Scientist: The target is a DUF1854 domain-containing protein from Verrucomicrobiota, and the binder is a nanobody, both numbered sequentially rather than by an antibody scheme. Where do they meet?

Target: MDQTISLYRDAWGQLMMEQEGKHSHVFLKPCFPWSEPERHLSLRDKEGVELAVVENLNDLDEESREAANAELKQARFCFEITGIESVERDFELRVWKVRTSEGPRRFLTHLDTWPLKLPGGVLILRDLAGDLYRVSDPDKLDKKSGKLFWAFRD

Starting binder: QVQLQESGGGLVQAGGSLRLSCAASRSISSFSSMNWYRQPPGMQRELVATIFSGGVTYYADSVKGRFTISRDRARNTVYLQMNSLKPEDTGVYYCNAYEVNRPAPDWNSYWGQGTQVTVSS

Modelled complex:
């Protein structure tokens, strides 16, 4: 019998792997996220040690594939900024307080961090934790938000 | 090279209190900020509290008035006092420190392994 991997999310939402009766908390890392996002995915423990490799998401049973896809969606999640309440500087860091489609959030960026411009005028910020924030249309921000964001639109 | 070790997590009933500790292997005065993040079940991690090197603090709106971040420089330890806990506070709590290099835009991020906090109703 070949190696069998089952994936599921526990009651706490953590990605778990069951293999030969052992249950482990795992992190899913695509080896080629840009060219082959659904192939060659590493399952690693919290120390980064590779426990298994999924050669193709489609090789997993449906429940395992759904758990893996939820993990990947969560890892690629991008918060939509709908308003900006404040942007404050403390030494070399900025503290952002924003409204998002998921509710209010606070995040930190480096003073030198600048938004990435995408086609269509979309702006992306990456915070110090690696989370992504999107302003889909800076021109639709309310007046206060637009003023606070004005310097970052270059 | 920098180790952060959380402790103090556990199971507590709603309305209860817990105090999380984060011991650093290096002087906490050398970091630009020390932070607590949490990841609730099935949700994105979120910044809960920040203490900057100068002592200024910030909190997520969902925890203001209930949580307090503090530090003990002599023990190289940062604390999160969590009062009036709610089931919504359930999650893995991570200690985090940022070290911002100059003049390069690179930054170093250090994370603890996390401690589980479970608030039962």
């Amino acid at each position: 019998m070949d190696q069998t991997i089952s994936l599921y999310r526990d009651a706490w939402g953590q990605l778990m792997m069951e293999q030969e009766g052992k249950h482990s908390h795992v992190f899913l890392k695509p080896c080629f996220p840009w060219s082959e996002p659904e192939r060659h995915l590493s399952l690693r423990d919290k120390e980064g040690v590779e426990l298994a490799v999924v050669e193709n998401l489609n090789d997993l049973d449906e429940e395992s594939r759904e758990a893996a896809n939820a993990e990947l969606k969560q890892a690629r999640f991008c918060f939509e900024i709908t308003g900006i309440e404040s942007v404050e500087r403390d030494f070399e860091l900025r503290v952002w307080k924003v409204r998002t489609s998921e509710g209010p959030r606070r995040f930190l960026t480096h003073l030198d961090t600048w938004p990435l411009k995408l086609p269509g005028g979309v702006l992306i910020l990456r915070d110090l934790a690696g989370d992504l924030y999107r302003v889909s249309d800076p021109d639709k921000l309310d007046k206060k938000s637009g003023k606070l964001f004005w310097a970052f639109r270059d | 090279q920098v180790q952060l070790q959380e402790s103090g997590g556990g199971l507590v009933q709603a309305g209860g209190s817990l105090r999380l500790s984060c011991a650093a292997s290096r002087s906490i005065s050398s970091f630009s900020s020390m932070n607590w993040y949490r990841q609730p079940p099935g949700m994105q991690r979120e910044l809960v509290a920040t203490i900057f090197s100068g002592g200024v603090t910030y909190y997520a709106d969902s925890v203001k008035g209930r949580f307090t971040i503090s530090r003990d420089r002599a023990r190289n330890t940062v604390y999160l006092q969590m009062n009036s806990l709610k089931p919504e506070d359930t999650g893995v709590y991570y200690c985090n420190a940022y070290e911002v290099n100059r003049p390069a835009p690179d930054w170093n991020s250090y994370w603890g392994q996390g401690t589980q906090v479970t608030v039962s109703s």

Colleague: On strands and neighbouring loops of the target that mix hydrophobic and charged side chains. Every structure and change in binding here is predicted, not measured.

Scientist: The first variant changes binder phenylalanine 52 to valine and tryptophan 107 to leucine. Phe52, in CDR2, rests on target Asp90, Leu93 and Val95; Trp107, in CDR3, on target Leu128. Is affinity expected to rise or fall?

Colleague: It's expected to rise, so this becomes the working design. Val52 keeps only target Asp90, while Leu107 touches target His110 and Leu128. Binder Ser32 now reaches target Leu93, and binder Tyr58 hydrogen-bonds to target Asp90. Smaller side chains may let their neighbours settle closer, though neither mutation is isolated.

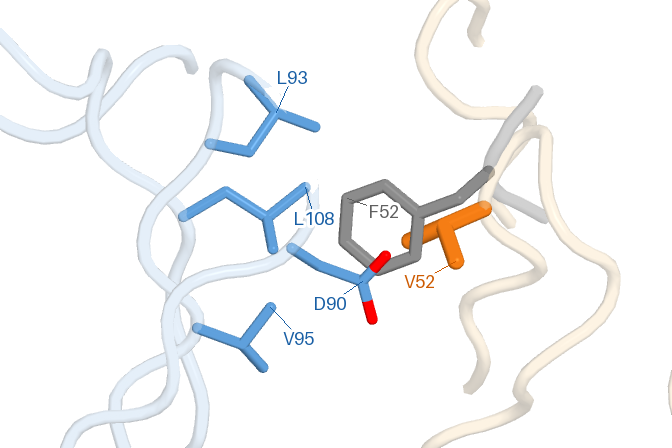
Phenylalanine 52 (gray) to valine (orange), with target Asp90, Leu93, Val95 and Leu108 in blue. In every panel, a dashed line is a polar contact in that particular model; some don't hold up in repeat predictions, and the text doesn't count them.

Scientist: Does valine 52 to tyrosine, against target Asp90, improve predicted binding, or is it a liability?

Colleague: It's a severe predicted liability, leaving no reliable pose. A large ring probably crowds this spot.

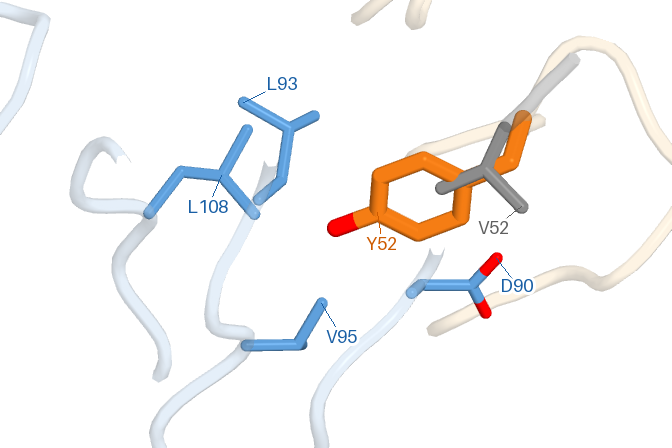
Valine 52 to tyrosine, overlaid near target Asp90, Leu93, Val95 and Leu108.

Scientist: Take valine 56 to isoleucine with tyrosine 59 to glutamate. Val56 grazes target Asp90, and Tyr59's backbone hydrogen-bonds to target Arg106. Is modelled affinity gained or lost?

Colleague: Much is predicted to be lost. No dependable placement emerges, so contacts cannot say which mutation is responsible.

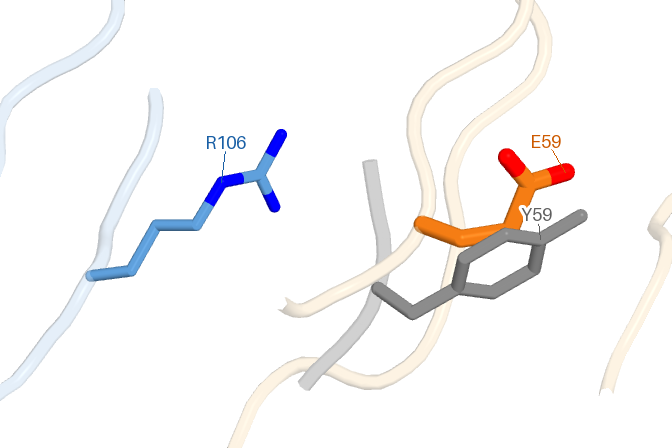
Tyrosine 59 to glutamate, with target Arg106.

Scientist: Is the binder improved by tyrosine 59 to phenylalanine, beside target Arg106, plus leucine 107 to threonine, against target His110 and Leu128?

Colleague: It appears not; predicted binding worsens sharply, and the pose is uncertain. Small, polar threonine may cover target Leu128 poorly, but either mutation could be at fault.

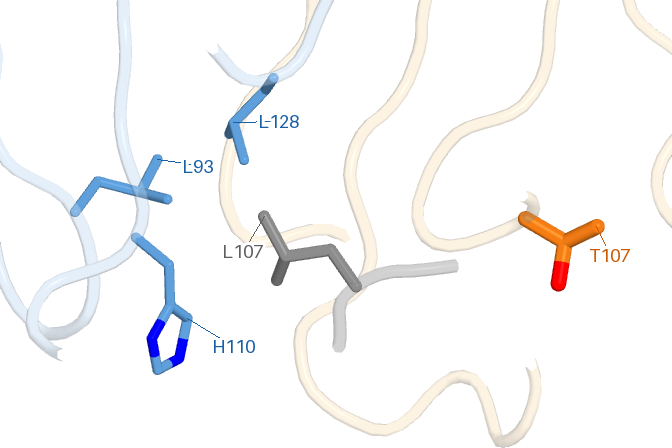
Leucine 107 to threonine, overlaid near target Leu93, His110 and Leu128.

Scientist: Assess tyrosine 59 to valine with arginine 102 to glutamine. Tyr59 has that backbone bond, and Arg102 forms a salt bridge with target Glu92.

Colleague: This variant is expected to lose affinity. The backbone bond survives, but Gln102 makes no lasting contact and the pose shifts, with binder Tyr98 trading target Leu108 for Leu93. Losing the charge pair may contribute.

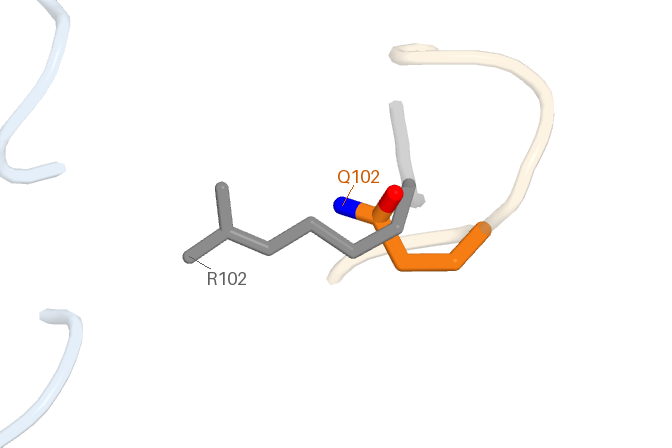
Arginine 102 to glutamine, with the old binder laid onto the new pose.

Scientist: Do arginine 102 to tryptophan and proline 105 to asparagine help or hurt? Arg102 pairs with target Glu92, and Pro105 brushes target His110 and Asp112.

Colleague: They're predicted to hurt badly, with no convincing pose. Removing a salt bridge and a rigid proline together may unsettle CDR3.

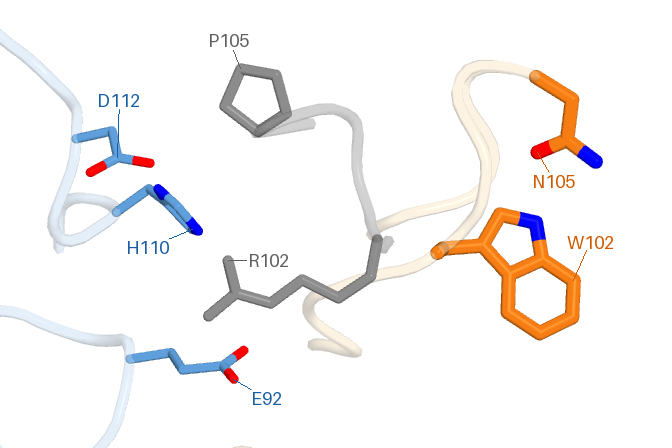
Arginine 102 to tryptophan and proline 105 to asparagine, overlaid near target Glu92, His110 and Asp112.

Scientist: In CDR1, Ser32 touches target Leu93 and Asn35 just reaches target Leu108. Is serine 32 to lysine with asparagine 35 to arginine predicted to gain or lose affinity?

Colleague: The computed loss is large, and the binder finds no clear position. Two long, charged side chains probably suit these leucines poorly.

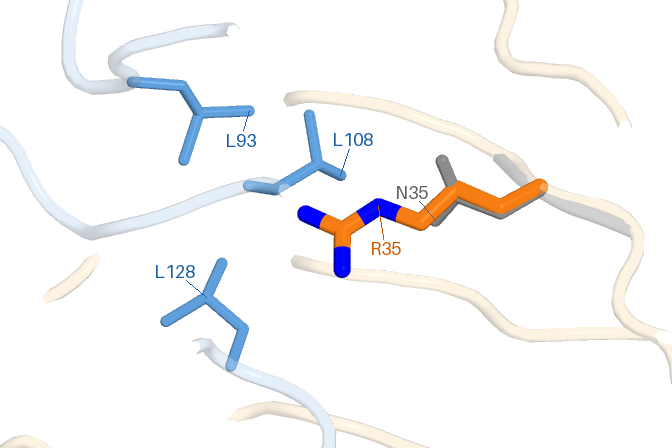
Asparagine 35 to arginine, overlaid near target Leu93, Leu108 and Leu128.

Scientist: Is serine 32 to proline alone, against target Leu93, an improvement?

Colleague: Apparently not; modelled binding weakens. Pro32 keeps that contact and binder Val52 gains target Phe91, but binder Tyr58, Tyr98 and Val100 lose contacts with target Glu88, Leu108 and Glu92, respectively. Proline's constrained backbone may displace the neighbouring loops.

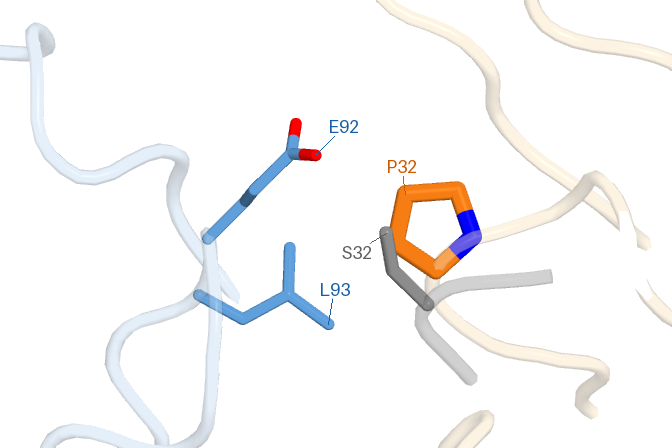
Serine 32 to proline, with target Glu92 and Leu93.

Scientist: Leu107 lies against target His110 and Leu128. Is leucine 107 to tyrosine predicted to raise or lower affinity?

Colleague: It's predicted to raise it, and the working design takes this mutation. Tyr107 gives up the packing against target His110, but stays on target Leu128 and hydrogen-bonds to its backbone. Combining a ring with a polar group plausibly explains the gain.

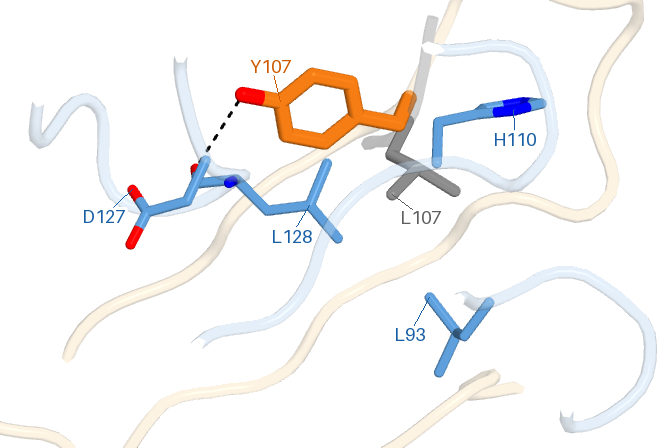
Leucine 107 to tyrosine, with target Leu93, His110, Asp127 and Leu128.

Scientist: Are serine 33 to isoleucine and serine 109 to tyrosine an asset or a liability? Ser33 skims target Leu93 and Leu108, and Ser109 skims target Leu128.

Colleague: A major predicted liability, with no trustworthy pose. There may be too little room for bulk at one or both positions.

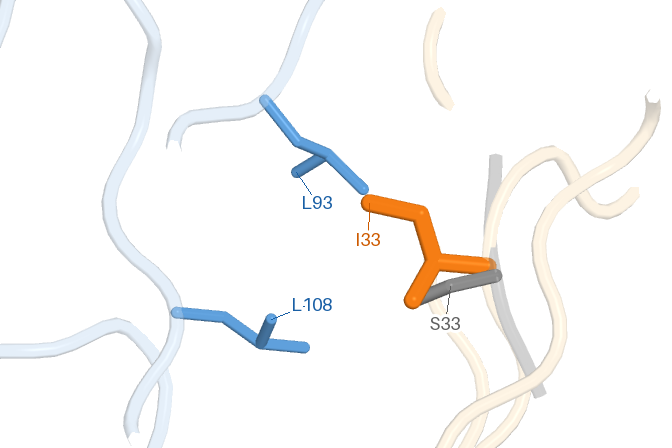
Serine 33 to isoleucine, overlaid near target Leu93 and Leu108.

Scientist: Tell me how computed affinity moves with tyrosine 98 to tryptophan and serine 109 to asparagine. Tyr98 lies on target Leu108 and Leu128 and hydrogen-bonds to target Ala129's backbone; Ser109 only grazes Leu128.

Colleague: It's expected to fall steeply, and the placement is unresolved. Tryptophan is larger and lacks tyrosine's hydroxyl, so it may spoil that fit, though Asn109 could contribute.

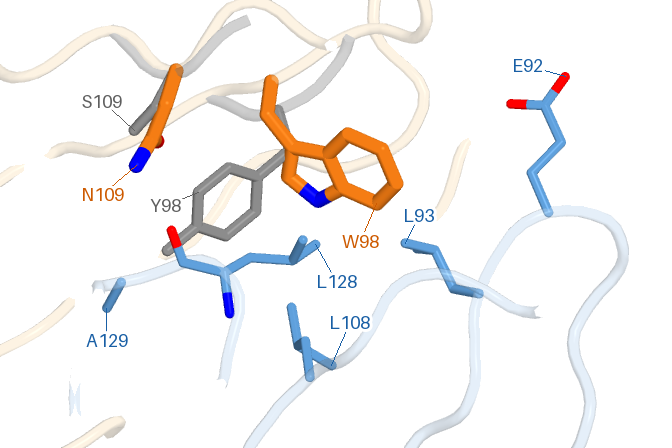
Tyrosine 98 to tryptophan and serine 109 to asparagine, overlaid near target Leu108, Leu128 and Ala129.

Scientist: Is the binder improved by asparagine 101 to aspartate and proline 105 to glycine? Asn101 has no consistent partner, and Pro105 lightly touches target His110.

Colleague: It appears not; computed binding is far worse, without a settled pose. Glycine may loosen the loop, or aspartate may repel target Glu92.

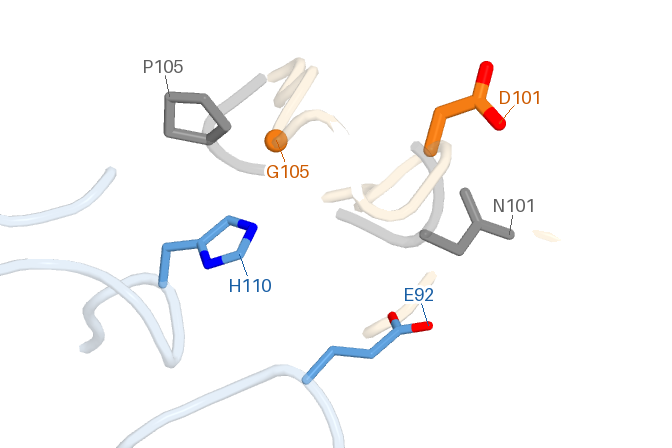
Asparagine 101 to aspartate and proline 105 to glycine, overlaid near target Glu92 and His110.

Scientist: Assess valine 56 to aspartate with valine 100 to isoleucine. Val56 brushes target Asp90, and Val100 sits against target Glu92 and His110.

Colleague: Affinity is expected to increase, and both enter the working design. Ile100 keeps those contacts and adds target Leu93. Asp56 presses against target Asp90 despite their like charges. The extra hydrophobic contact is the easier explanation, but no variant separates the two.

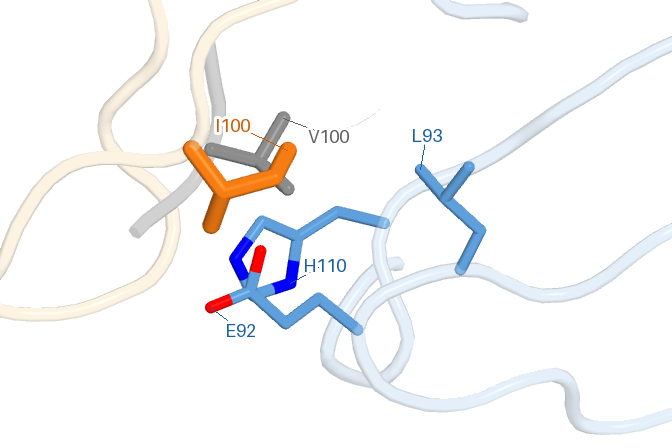
Valine 100 to isoleucine, overlaid in the new pose with target Glu92, Leu93 and His110.

Scientist: Does asparagine 35 to arginine with arginine 102 to tyrosine help or hinder? Asn35 grazes target Leu108, and Arg102 now scarcely reaches target Glu92.

Colleague: It's predicted to hinder greatly, giving no credible pose. Both variants containing Arg35 fare badly, suggesting that a bulky charge fits poorly there, although each carries another mutation.

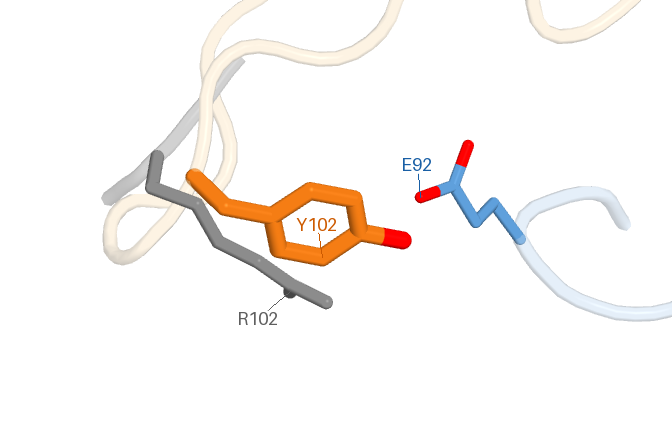
Arginine 102 to tyrosine, overlaid near target Glu92.

Scientist: Is modelled affinity gained or lost with tyrosine 59 to proline and aspartate 106 to threonine? Tyr59's backbone bonds to target Arg106, and Asp106 skims target His110.

Colleague: The prediction is a heavy loss. Pro59 keeps the bond, Thr106 has no stable contact, and binder Asp56 loses its packing against target Asp90. Yet binder Tyr98 gains a bond to target Leu128's backbone, and binder Lys64 escapes the like charge of target Arg106. These contacts don't explain so large a drop.

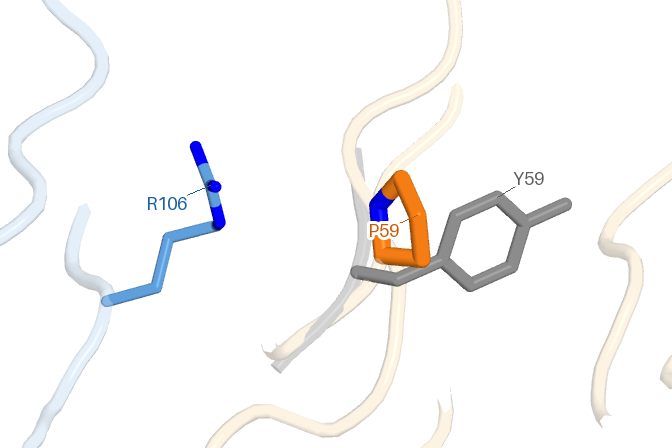
Tyrosine 59 to proline, with target Arg106.

Scientist: Which design is best overall?

Colleague: The one carrying phenylalanine 52 to valine, valine 56 to aspartate, valine 100 to isoleucine and tryptophan 107 to tyrosine, by way of leucine. It is predicted to bind far better than the start, with moderate confidence in its interface.

Final binder: QVQLQESGGGLVQAGGSLRLSCAASRSISSFSSMNWYRQPPGMQRELVATIVSGGDTYYADSVKGRFTISRDRARNTVYLQMNSLKPEDTGVYYCNAYEINRPAPDYNSYWGQGTQVTVSS

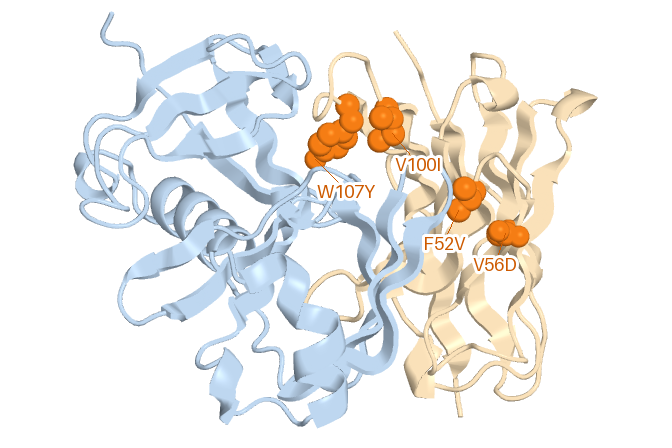
The final complex, with the target pale blue, the binder pale orange and the changed side chains as orange spheres.

Scientist: So what does this target want from a binder?

Colleague: The predictions favor tyrosines at binder positions 98 and 107, which cover target Leu128 and hydrogen-bond to that loop's backbone. They favor aliphatic side chains elsewhere: a compact Val52 against target Asp90, and Ile100 reaching target Leu93.

Around these, binder Tyr58 bonds to target Asp90, the backbones of binder Arg45 and Tyr59 hold target Arg105 and Arg106, and binder Asp61 pairs with target Lys97. In the framework, the binder's aromatic Tyr37 and Trp111 cover target Ala129.

In the binder, the predictions argue against tyrosine at 52 and proline at 32. Less certainly, since those mutations come in pairs, they discourage large or charged side chains in CDR1, extra bulk at 109, and replacing Tyr59, Tyr98, Arg102 or Pro105.